Researcher: The target is a bacterial cytoplasmic protein, or possibly one domain of it, and the design is an 85-residue minibinder.

Target sequence: MKNVVLFAFRGDSMCFIHVLLYGIELSESGINIRVVLEGESTKLIPELYNENSPLYNLAQKAIKLNLFEGVCKACSTMMGTIEEAKKRNLNILSDMSGHAGMARFINNGFEVITF

Starting binder: KSREEIIRRMKEIWDERRDEFAEYGVEVSDENLEKSLAYMADRYVLVDGSYEDVTDEDMEDIVYNVFEGLYEFGDEFLKFALANA

This is the structural model for those sequences.
């Protein structure tokens, strides 16, 4: 089985829509896919749960498919969204000096794709 | 360790690295430093733990994360941290 993890760094909503689209496409094609929110993308966390956001429908589908591995602790704290992440039961990742690391994915055979 | 002690120790860690951070153009008043550290520590620590469990490594990480916020986002981070401290 192919393992892929998408690391989303950019906080641009149009870029993040593609992260969601690829995550859903890969999952529906039978790939073991995970999505990690890093950097400025952690600013978007409230948008995932806001029904008025253009991200909402795709984000909710990704949540139902259990695609979100987690969010960077340091970055979501810097962006002021860590409380929303906790409230929404997103995993909070801090294994690389407070950030979400890549090593455990690579060591477990994941291909890492960054956005 | 108490919240007060942890913040005090993080200020000491910052001071030990102050020249290093200044080389990257990051300088901050003692008052704004304390507020930025308090903002980061409160959220970083309390989201999944307590101040009793804070390690030296956690303190070093939080100090560096404040530096990262100031370096990457400058006054925008500082204004946000101060408004929410």

Where do they meet?

Modeller: The binder's second, third and fourth helices cover a mostly helical stretch of the target from Lys73 to Lys86, with Thr77, Met78 and Met79 in the middle and Glu40 and the loop carrying His99 nearby. All structures and binding changes here are computed, and none is confirmed by measurement.

Researcher: With the starting design as the template, what about changing tyrosine 39 to leucine and arginine 43 to methionine? Both touch the target's Thr77. Tyr39 hydrogen-bonds to its backbone, and Arg43 forms a salt bridge with target Glu83.

Modeller: The mutant scores far below the template and has no reliable binding pose. Neither new side chain can make those polar links, though which loss matters more is unclear.

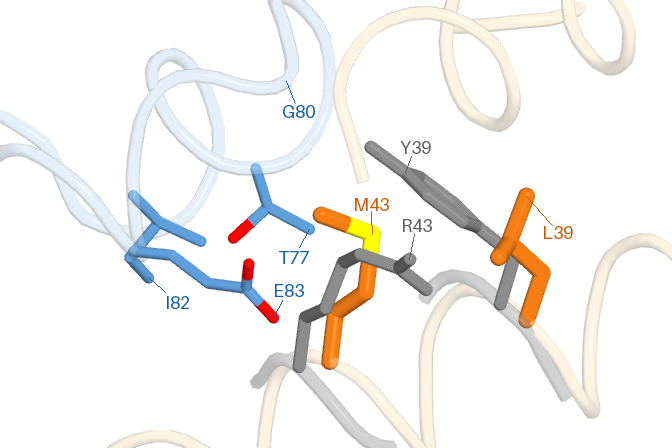
Tyrosine 39 to leucine and arginine 43 to methionine near target Thr77 and Glu83, with old side chains gray, new ones orange and target residues blue. These views use one predicted model apiece and draw its polar contacts as dashes; the description keeps to bonds found in a majority of the models.

Researcher: And valine 47 to tyrosine with glycine 69 to tyrosine? Val47 rests against the target's Ile82 and Lys86, while Gly69 grazes its Met78.

Modeller: Predicted binding is greatly reduced, and the placement becomes uncertain. Either large ring could crowd a space that held a small residue.

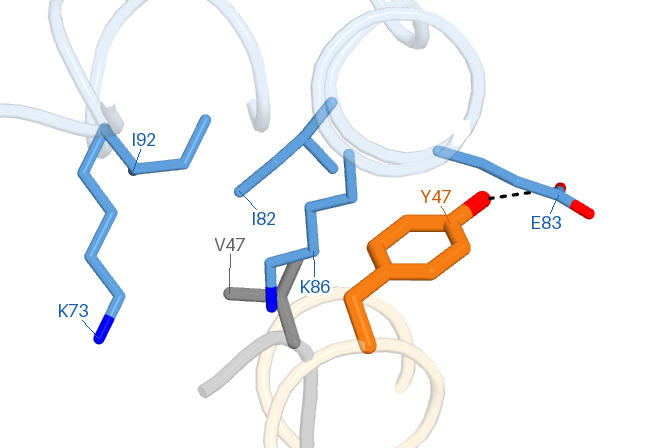
Valine 47 to tyrosine, with target Ile82, Lys86 and Ile92.

Researcher: What about valine 47 to asparagine alone, at that same Ile82 and Lys86 contact?

Modeller: It scores below the template. Asn47 hydrogen-bonds to the target's Lys86 but leaves Ile82, and binder Tyr44 loses its backbone hydrogen bond to target Lys73. A polar amide is probably a poor partner for the greasy Ile82.

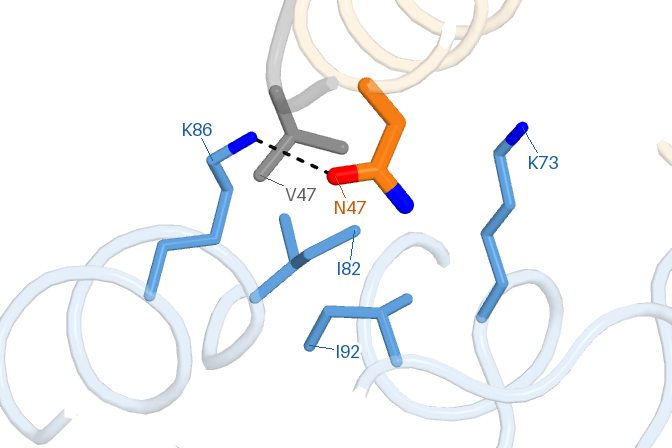
Valine 47 to asparagine, with target Ile82 and Lys86.

Researcher: Binder Phe73 lies against the target's Glu40 and Met79. What does phenylalanine 73 to alanine do?

Modeller: Predicted binding is reduced, with no dependable pose. A methyl group likely cannot cover the surface that the ring buries.

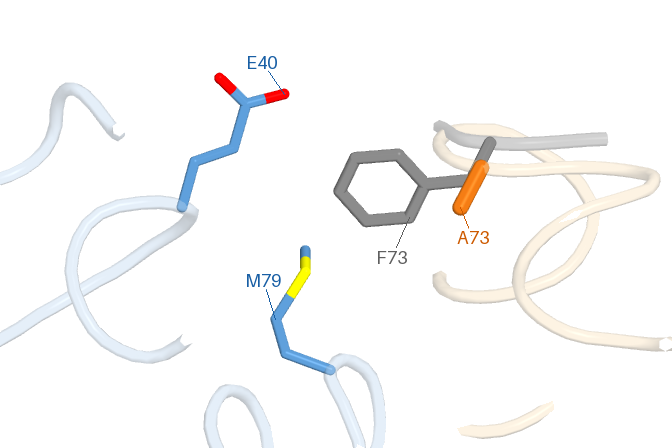
Phenylalanine 73 to alanine, with target Glu40 and Met79.

Researcher: How about valine 47 to isoleucine with phenylalanine 80 to valine? Val47 meets target Ile82 and Lys86, and Phe80 covers target Met79 and Gly80.

Modeller: Predicted binding is improved, so this becomes the template. Ile47 keeps both neighbours, and Val80 keeps Met79. Binder Phe73 now reaches target Met78, and binder Glu76 forms a salt bridge with target Lys43. Isoleucine may fill its space better, or the smaller valine may let the fourth helix settle; the pair cannot separate these.

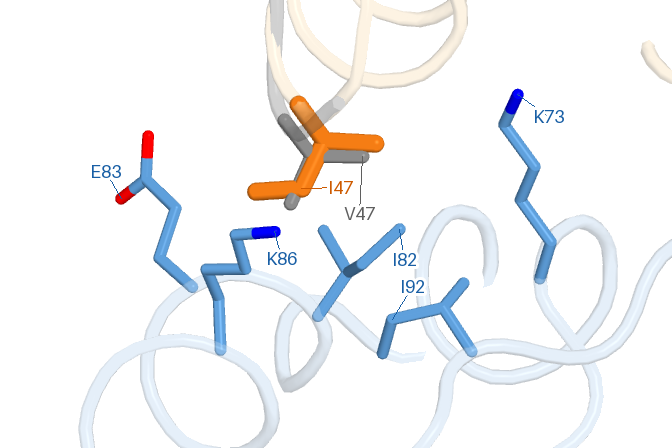
Valine 47 to isoleucine, with target Ile82, Glu83 and Lys86.

Researcher: Binder Asp48 has a salt bridge with the target's Lys73. What happens with aspartate 48 to tyrosine?

Modeller: The mutant scores below the template. The ring leans on Lys73 but cannot pair with its charge, and binder Tyr44 loses its hydrogen bond to that lysine. This suggests that an acid suits the spot better than bulk.

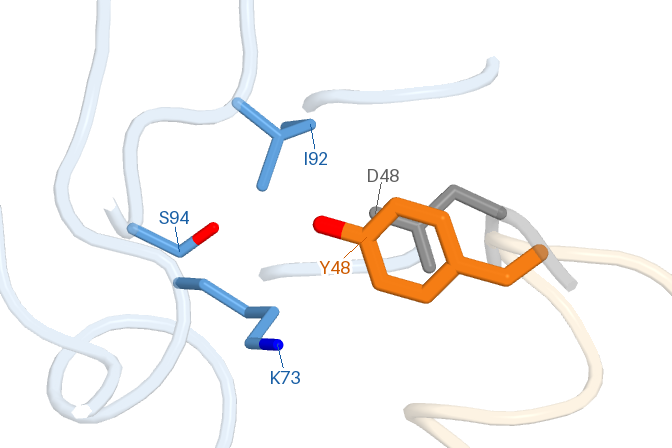
Aspartate 48 to tyrosine, with target Lys73, Ile92 and Ser94.

Researcher: Take arginine 43 to glutamine with isoleucine 47 to valine. Arg43 touches target Thr77 and Ile82 and pairs with Glu83, while Ile47 contacts Ile82 and Lys86.

Modeller: Predicted binding is sharply reduced. Gln43 makes only a neutral hydrogen bond to Glu83, and Val47 shifts from Lys86 toward the target's Lys73 and Ile92. Binder Tyr44 also loses its bond to Lys73. Weaker charge pairing and a smaller hydrophobic side chain may both contribute.

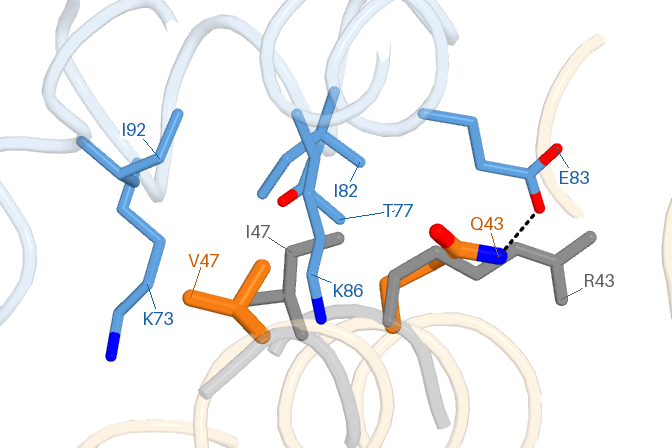
Arginine 43 to glutamine and isoleucine 47 to valine, with target Ile82, Glu83 and Lys86.

Researcher: What of glutamate 34 to aspartate with leucine 70 to tyrosine? Neither binder residue is in steady contact with the target.

Modeller: This mutant scores above the template and replaces it. The new residues also stay off the target, while binder Ile47 gains target Glu83 and binder Arg43 leaves target Ile82. The contacts do not explain the gain; an effect on the binder's own fold is possible.

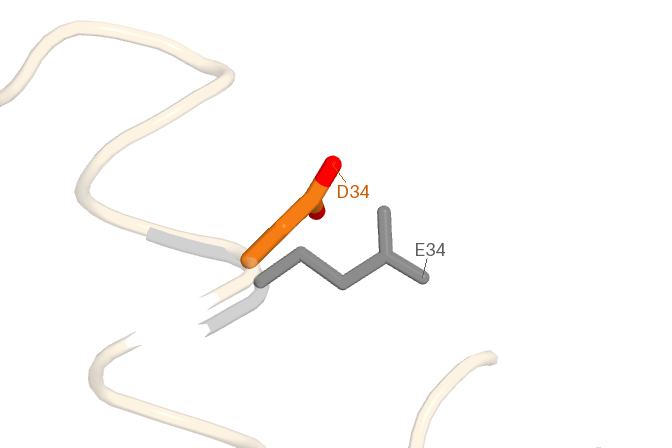
Glutamate 34 to aspartate, with no target residue close enough to be drawn.

Researcher: Consider glutamate 68 to lysine with phenylalanine 77 to leucine. Glu68 hydrogen-bonds to the target's His99, and Phe77 sits on its Met78.

Modeller: Predicted binding is reduced. Lys68 touches His99 without the hydrogen bond, and Leu77 only brushes Met78. Losing the acceptor for histidine or the ring on methionine could each be responsible.

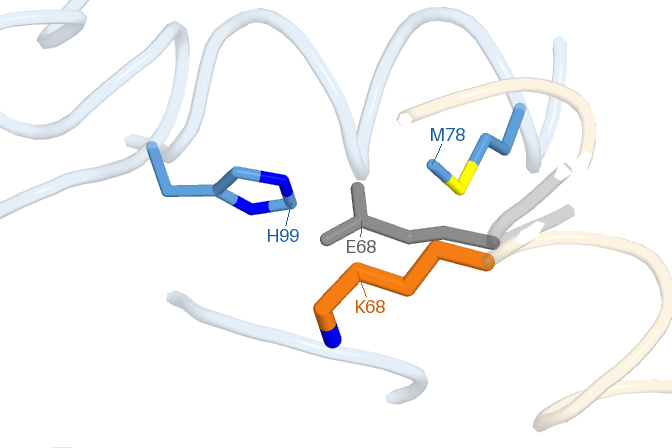
Glutamate 68 to lysine, with target Met78 and His99.

Researcher: Binder Asn65 lies against the target's Ala74 and Met78. How does asparagine 65 to leucine fare?

Modeller: Predicted binding is improved, and the change is carried forward. Leu65 keeps both contacts and adds target His99. Binder Tyr44 gains target Ala74 and Thr77, although binder Met40 gives up Ala74 and Met78. Burying leucine against these nonpolar neighbours probably costs less than stripping water from an amide.

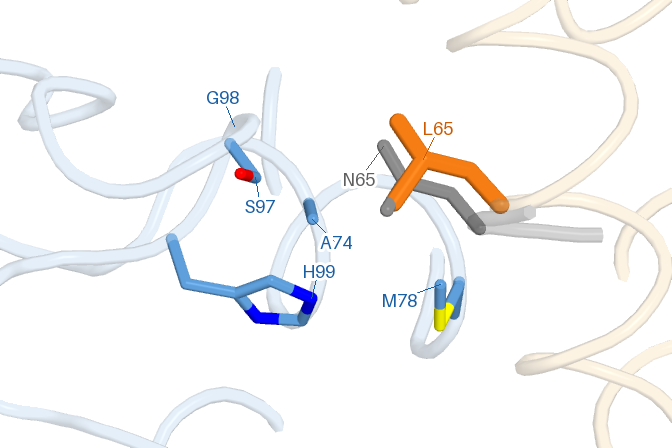
Asparagine 65 to leucine, with target Ala74, Met78 and His99.

Researcher: And arginine 43 to lysine with isoleucine 47 to tryptophan? Arg43 pairs with target Glu83, and Ile47 spans Ile82, Glu83 and Lys86, bonding to Lys86 through the backbone.

Modeller: It scores below the template. The binder's Lys43 hardly reaches Glu83. Trp47 spreads onto target Lys73 and Ile92 but loses the backbone hydrogen bond. Lysine may be too short or tryptophan too bulky.

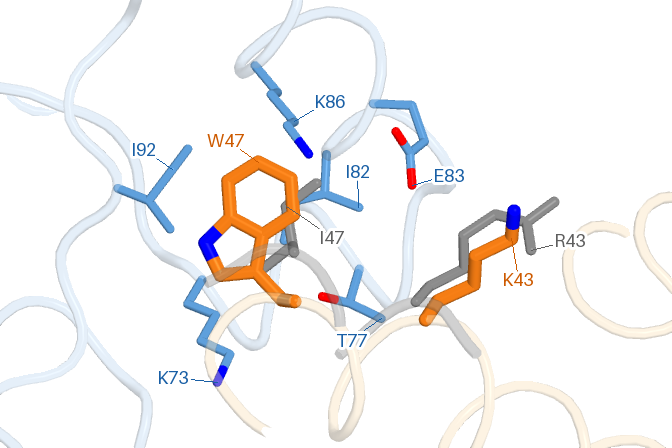
Arginine 43 to lysine and isoleucine 47 to tryptophan, with target Ile82, Glu83, Lys86 and Ile92.

Researcher: Binder Glu76 pairs with the target's Lys43 and touches Met79, but also sits near its like-charged Glu40. What about glutamate 76 to methionine?

Modeller: Predicted binding is essentially unchanged, so the template stays. Met76 keeps the Met79 contact. Losing the attraction and the repulsion together may roughly cancel.

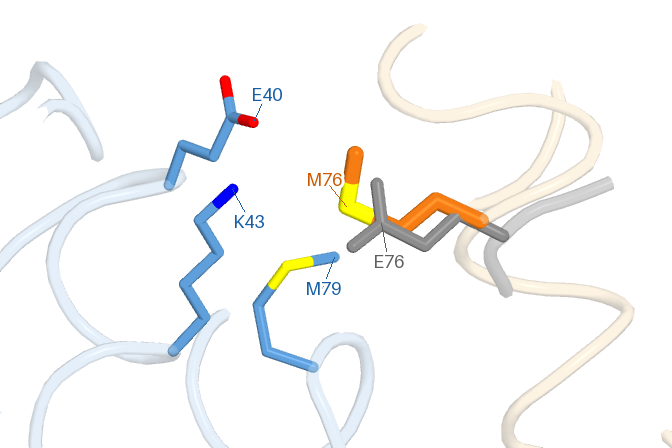
Glutamate 76 to methionine, with target Glu40, Lys43 and Met79.

Researcher: How about isoleucine 47 to tyrosine with aspartate 48 to asparagine? Ile47 contacts target Ile82, Glu83 and Lys86, and Asp48 pairs with target Lys73.

Modeller: That scores far below the template. Tyr47 reaches the target's Ile92 but loses Glu83 and the backbone bond to Lys86, while Asn48 scarcely touches Lys73. Both the added bulk and the lost charge echo earlier setbacks, so both may count.

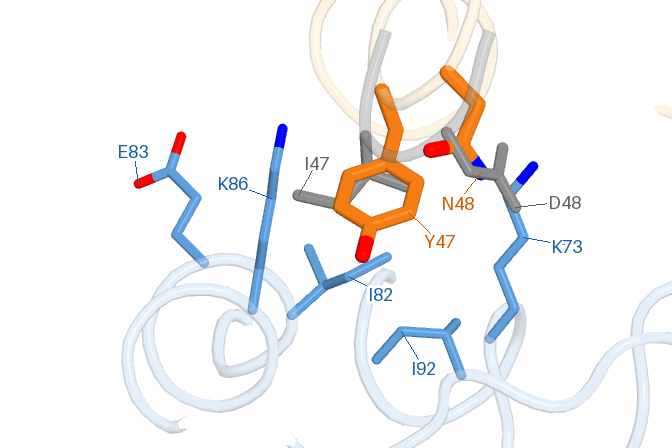
Isoleucine 47 to tyrosine and aspartate 48 to asparagine, with target Lys73, Ile82 and Lys86.

Researcher: Take tyrosine 39 to threonine with glutamate 76 to tyrosine. Tyr39 bonds to the backbone of target Thr77, and Glu76 meets target Lys43 and Met79.

Modeller: Predicted binding is heavily reduced, and no pose can be trusted. Threonine is probably too short to reach that backbone. Position 76 tolerates methionine, which points toward the loss of Tyr39, though Tyr76 is not tested alone.

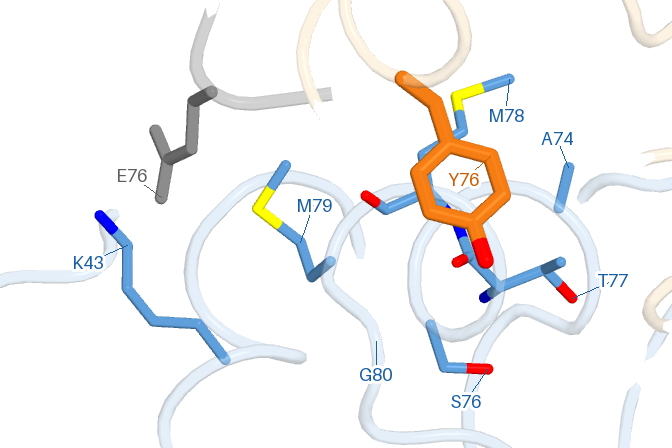
Glutamate 76 to tyrosine, laid onto the template's pose, with target Lys43, Met78 and Met79.

Researcher: What about tyrosine 44 to asparagine with phenylalanine 77 to methionine? Tyr44 covers target Lys73, Ala74 and Thr77, with a backbone hydrogen bond to Lys73, and Phe77 touches target Met78.

Modeller: The mutant scores far below the template, without a credible pose. Two rings leave the interface, and a small polar asparagine seems especially unlikely to replace the broad packing of Tyr44.

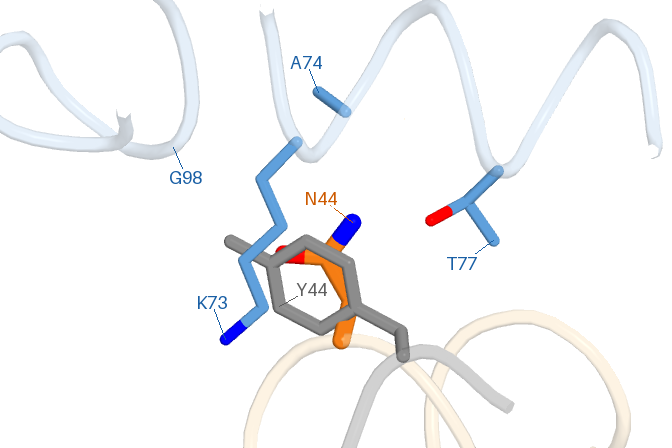
Tyrosine 44 to asparagine, with target Lys73, Ala74 and Thr77.

Researcher: And arginine 43 to tyrosine with tyrosine 44 to phenylalanine? Arg43 pairs with target Glu83, and Tyr44 spans target Lys73, Ala74 and Thr77.

Modeller: It scores about level with the template, which stays. Phe44 keeps those contacts and the backbone bond, so the hydroxyl looks dispensable. Tyr43 lies against the target's Ile82 and Glu83, and that packing may make up for the salt bridge.

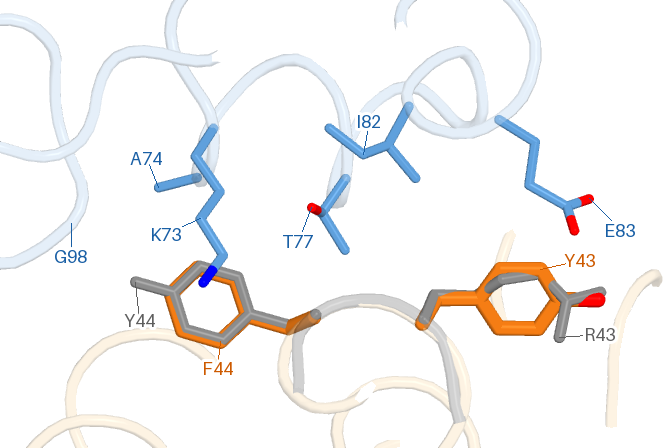
Arginine 43 to tyrosine and tyrosine 44 to phenylalanine, with target Lys73, Thr77, Ile82 and Glu83.

Researcher: Consider methionine 40 to glutamine with glutamate 76 to asparagine. Met40 rests on target Thr77, and Glu76 contacts target Lys43 and Met79.

Modeller: Predicted binding is reduced by a wide margin, with no clear placement. A polar group at 40 may disturb the nonpolar packing around Thr77, but the shorter Asn76 could share the blame.

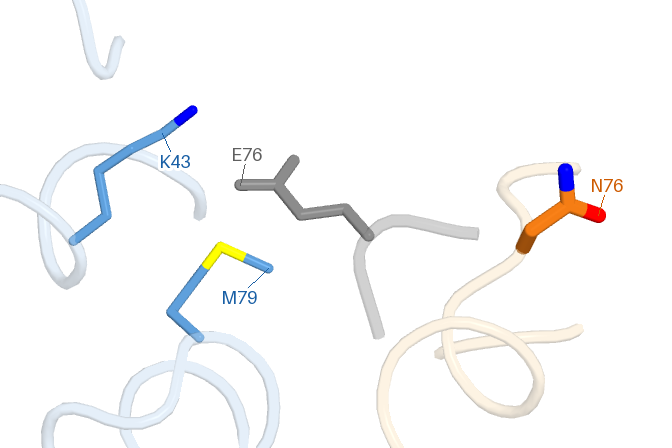
Glutamate 76 to asparagine, laid onto the template's pose, with target Lys43 and Met79.

Researcher: What does glutamate 76 to phenylalanine do on its own, at that same Lys43 salt bridge and Met79 contact?

Modeller: Predicted binding is about the same, and the template stays. Phe76 lies against both target residues, apparently trading charge pairing for packing. A ring evidently fits here, which strengthens the suspicion that losing Tyr39 hurt the mutant carrying Tyr76.

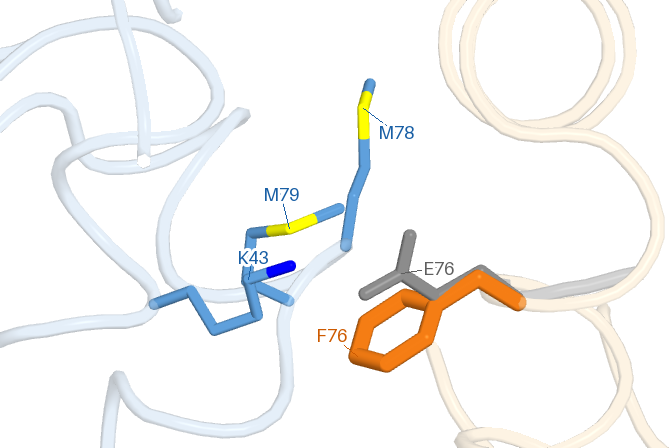
Glutamate 76 to phenylalanine, with target Lys43, Met78 and Met79.

Researcher: How about glutamate 76 to lysine with phenylalanine 77 to leucine? Glu76 meets target Lys43 and Met79, and Phe77 meets target Met78.

Modeller: Predicted binding is effectively unchanged, so neither change is kept. Lys76 still touches Met79, and Leu77 only skims Met78. Since Leu77 is tolerated here, the earlier drop when it accompanied Lys68 more likely comes from losing Glu68.

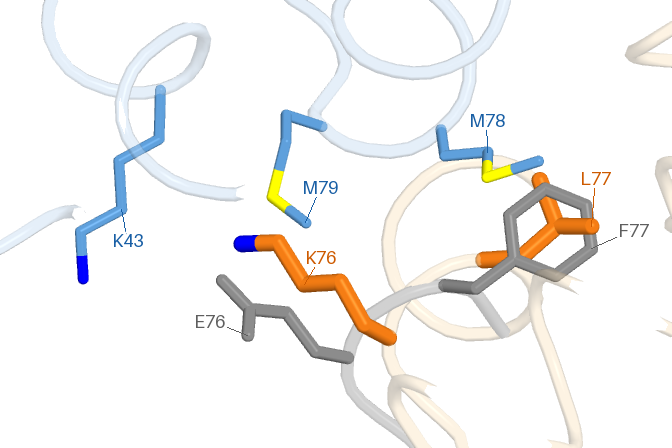
Glutamate 76 to lysine and phenylalanine 77 to leucine, with target Lys43, Met78 and Met79.

Researcher: Which design is best overall?

Modeller: The one carrying valine 47 to isoleucine, phenylalanine 80 to valine, glutamate 34 to aspartate, leucine 70 to tyrosine and asparagine 65 to leucine. It scores far above the start, and its predicted interface is confident.

Final binder: KSREEIIRRMKEIWDERRDEFAEYGVEVSDENLDKSLAYMADRYVLIDGSYEDVTDEDMEDIVYLVFEGYYEFGDEFLKVALANA

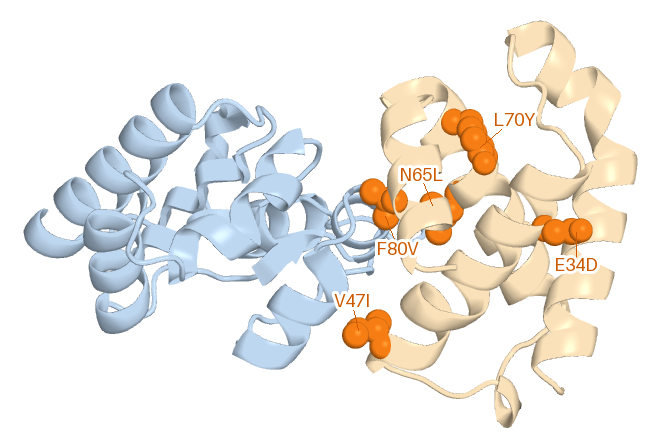
The whole final complex, with the target pale blue, the binder pale orange and side chains that differ from the start as orange spheres.

Researcher: So what does this target want from a binder?

Modeller: The predictions favor nonpolar cover over the target's Ala74, Thr77, Met78, Met79 and Ile82. On the binder, that means leucine at 65, phenylalanine at 73, a ring at 44 and a medium branched side chain at 47. Tyr39 and Met40 look worth keeping, though each is changed only in pairs.

Around that patch, they favor binder Asp48 against target Lys73 and probably binder Glu68 against target His99. Facing target Glu83, binder position 43 takes arginine, or tyrosine when paired with Phe44. Binder position 76 accepts varied side chains, and 77 appears to tolerate leucine.

The changes to avoid are shrinking binder Phe73, removing the charge at 48 and making 47 polar. On evidence from paired changes, large rings at 47 and polar amides at 40 or 44 also go with weaker predicted binding.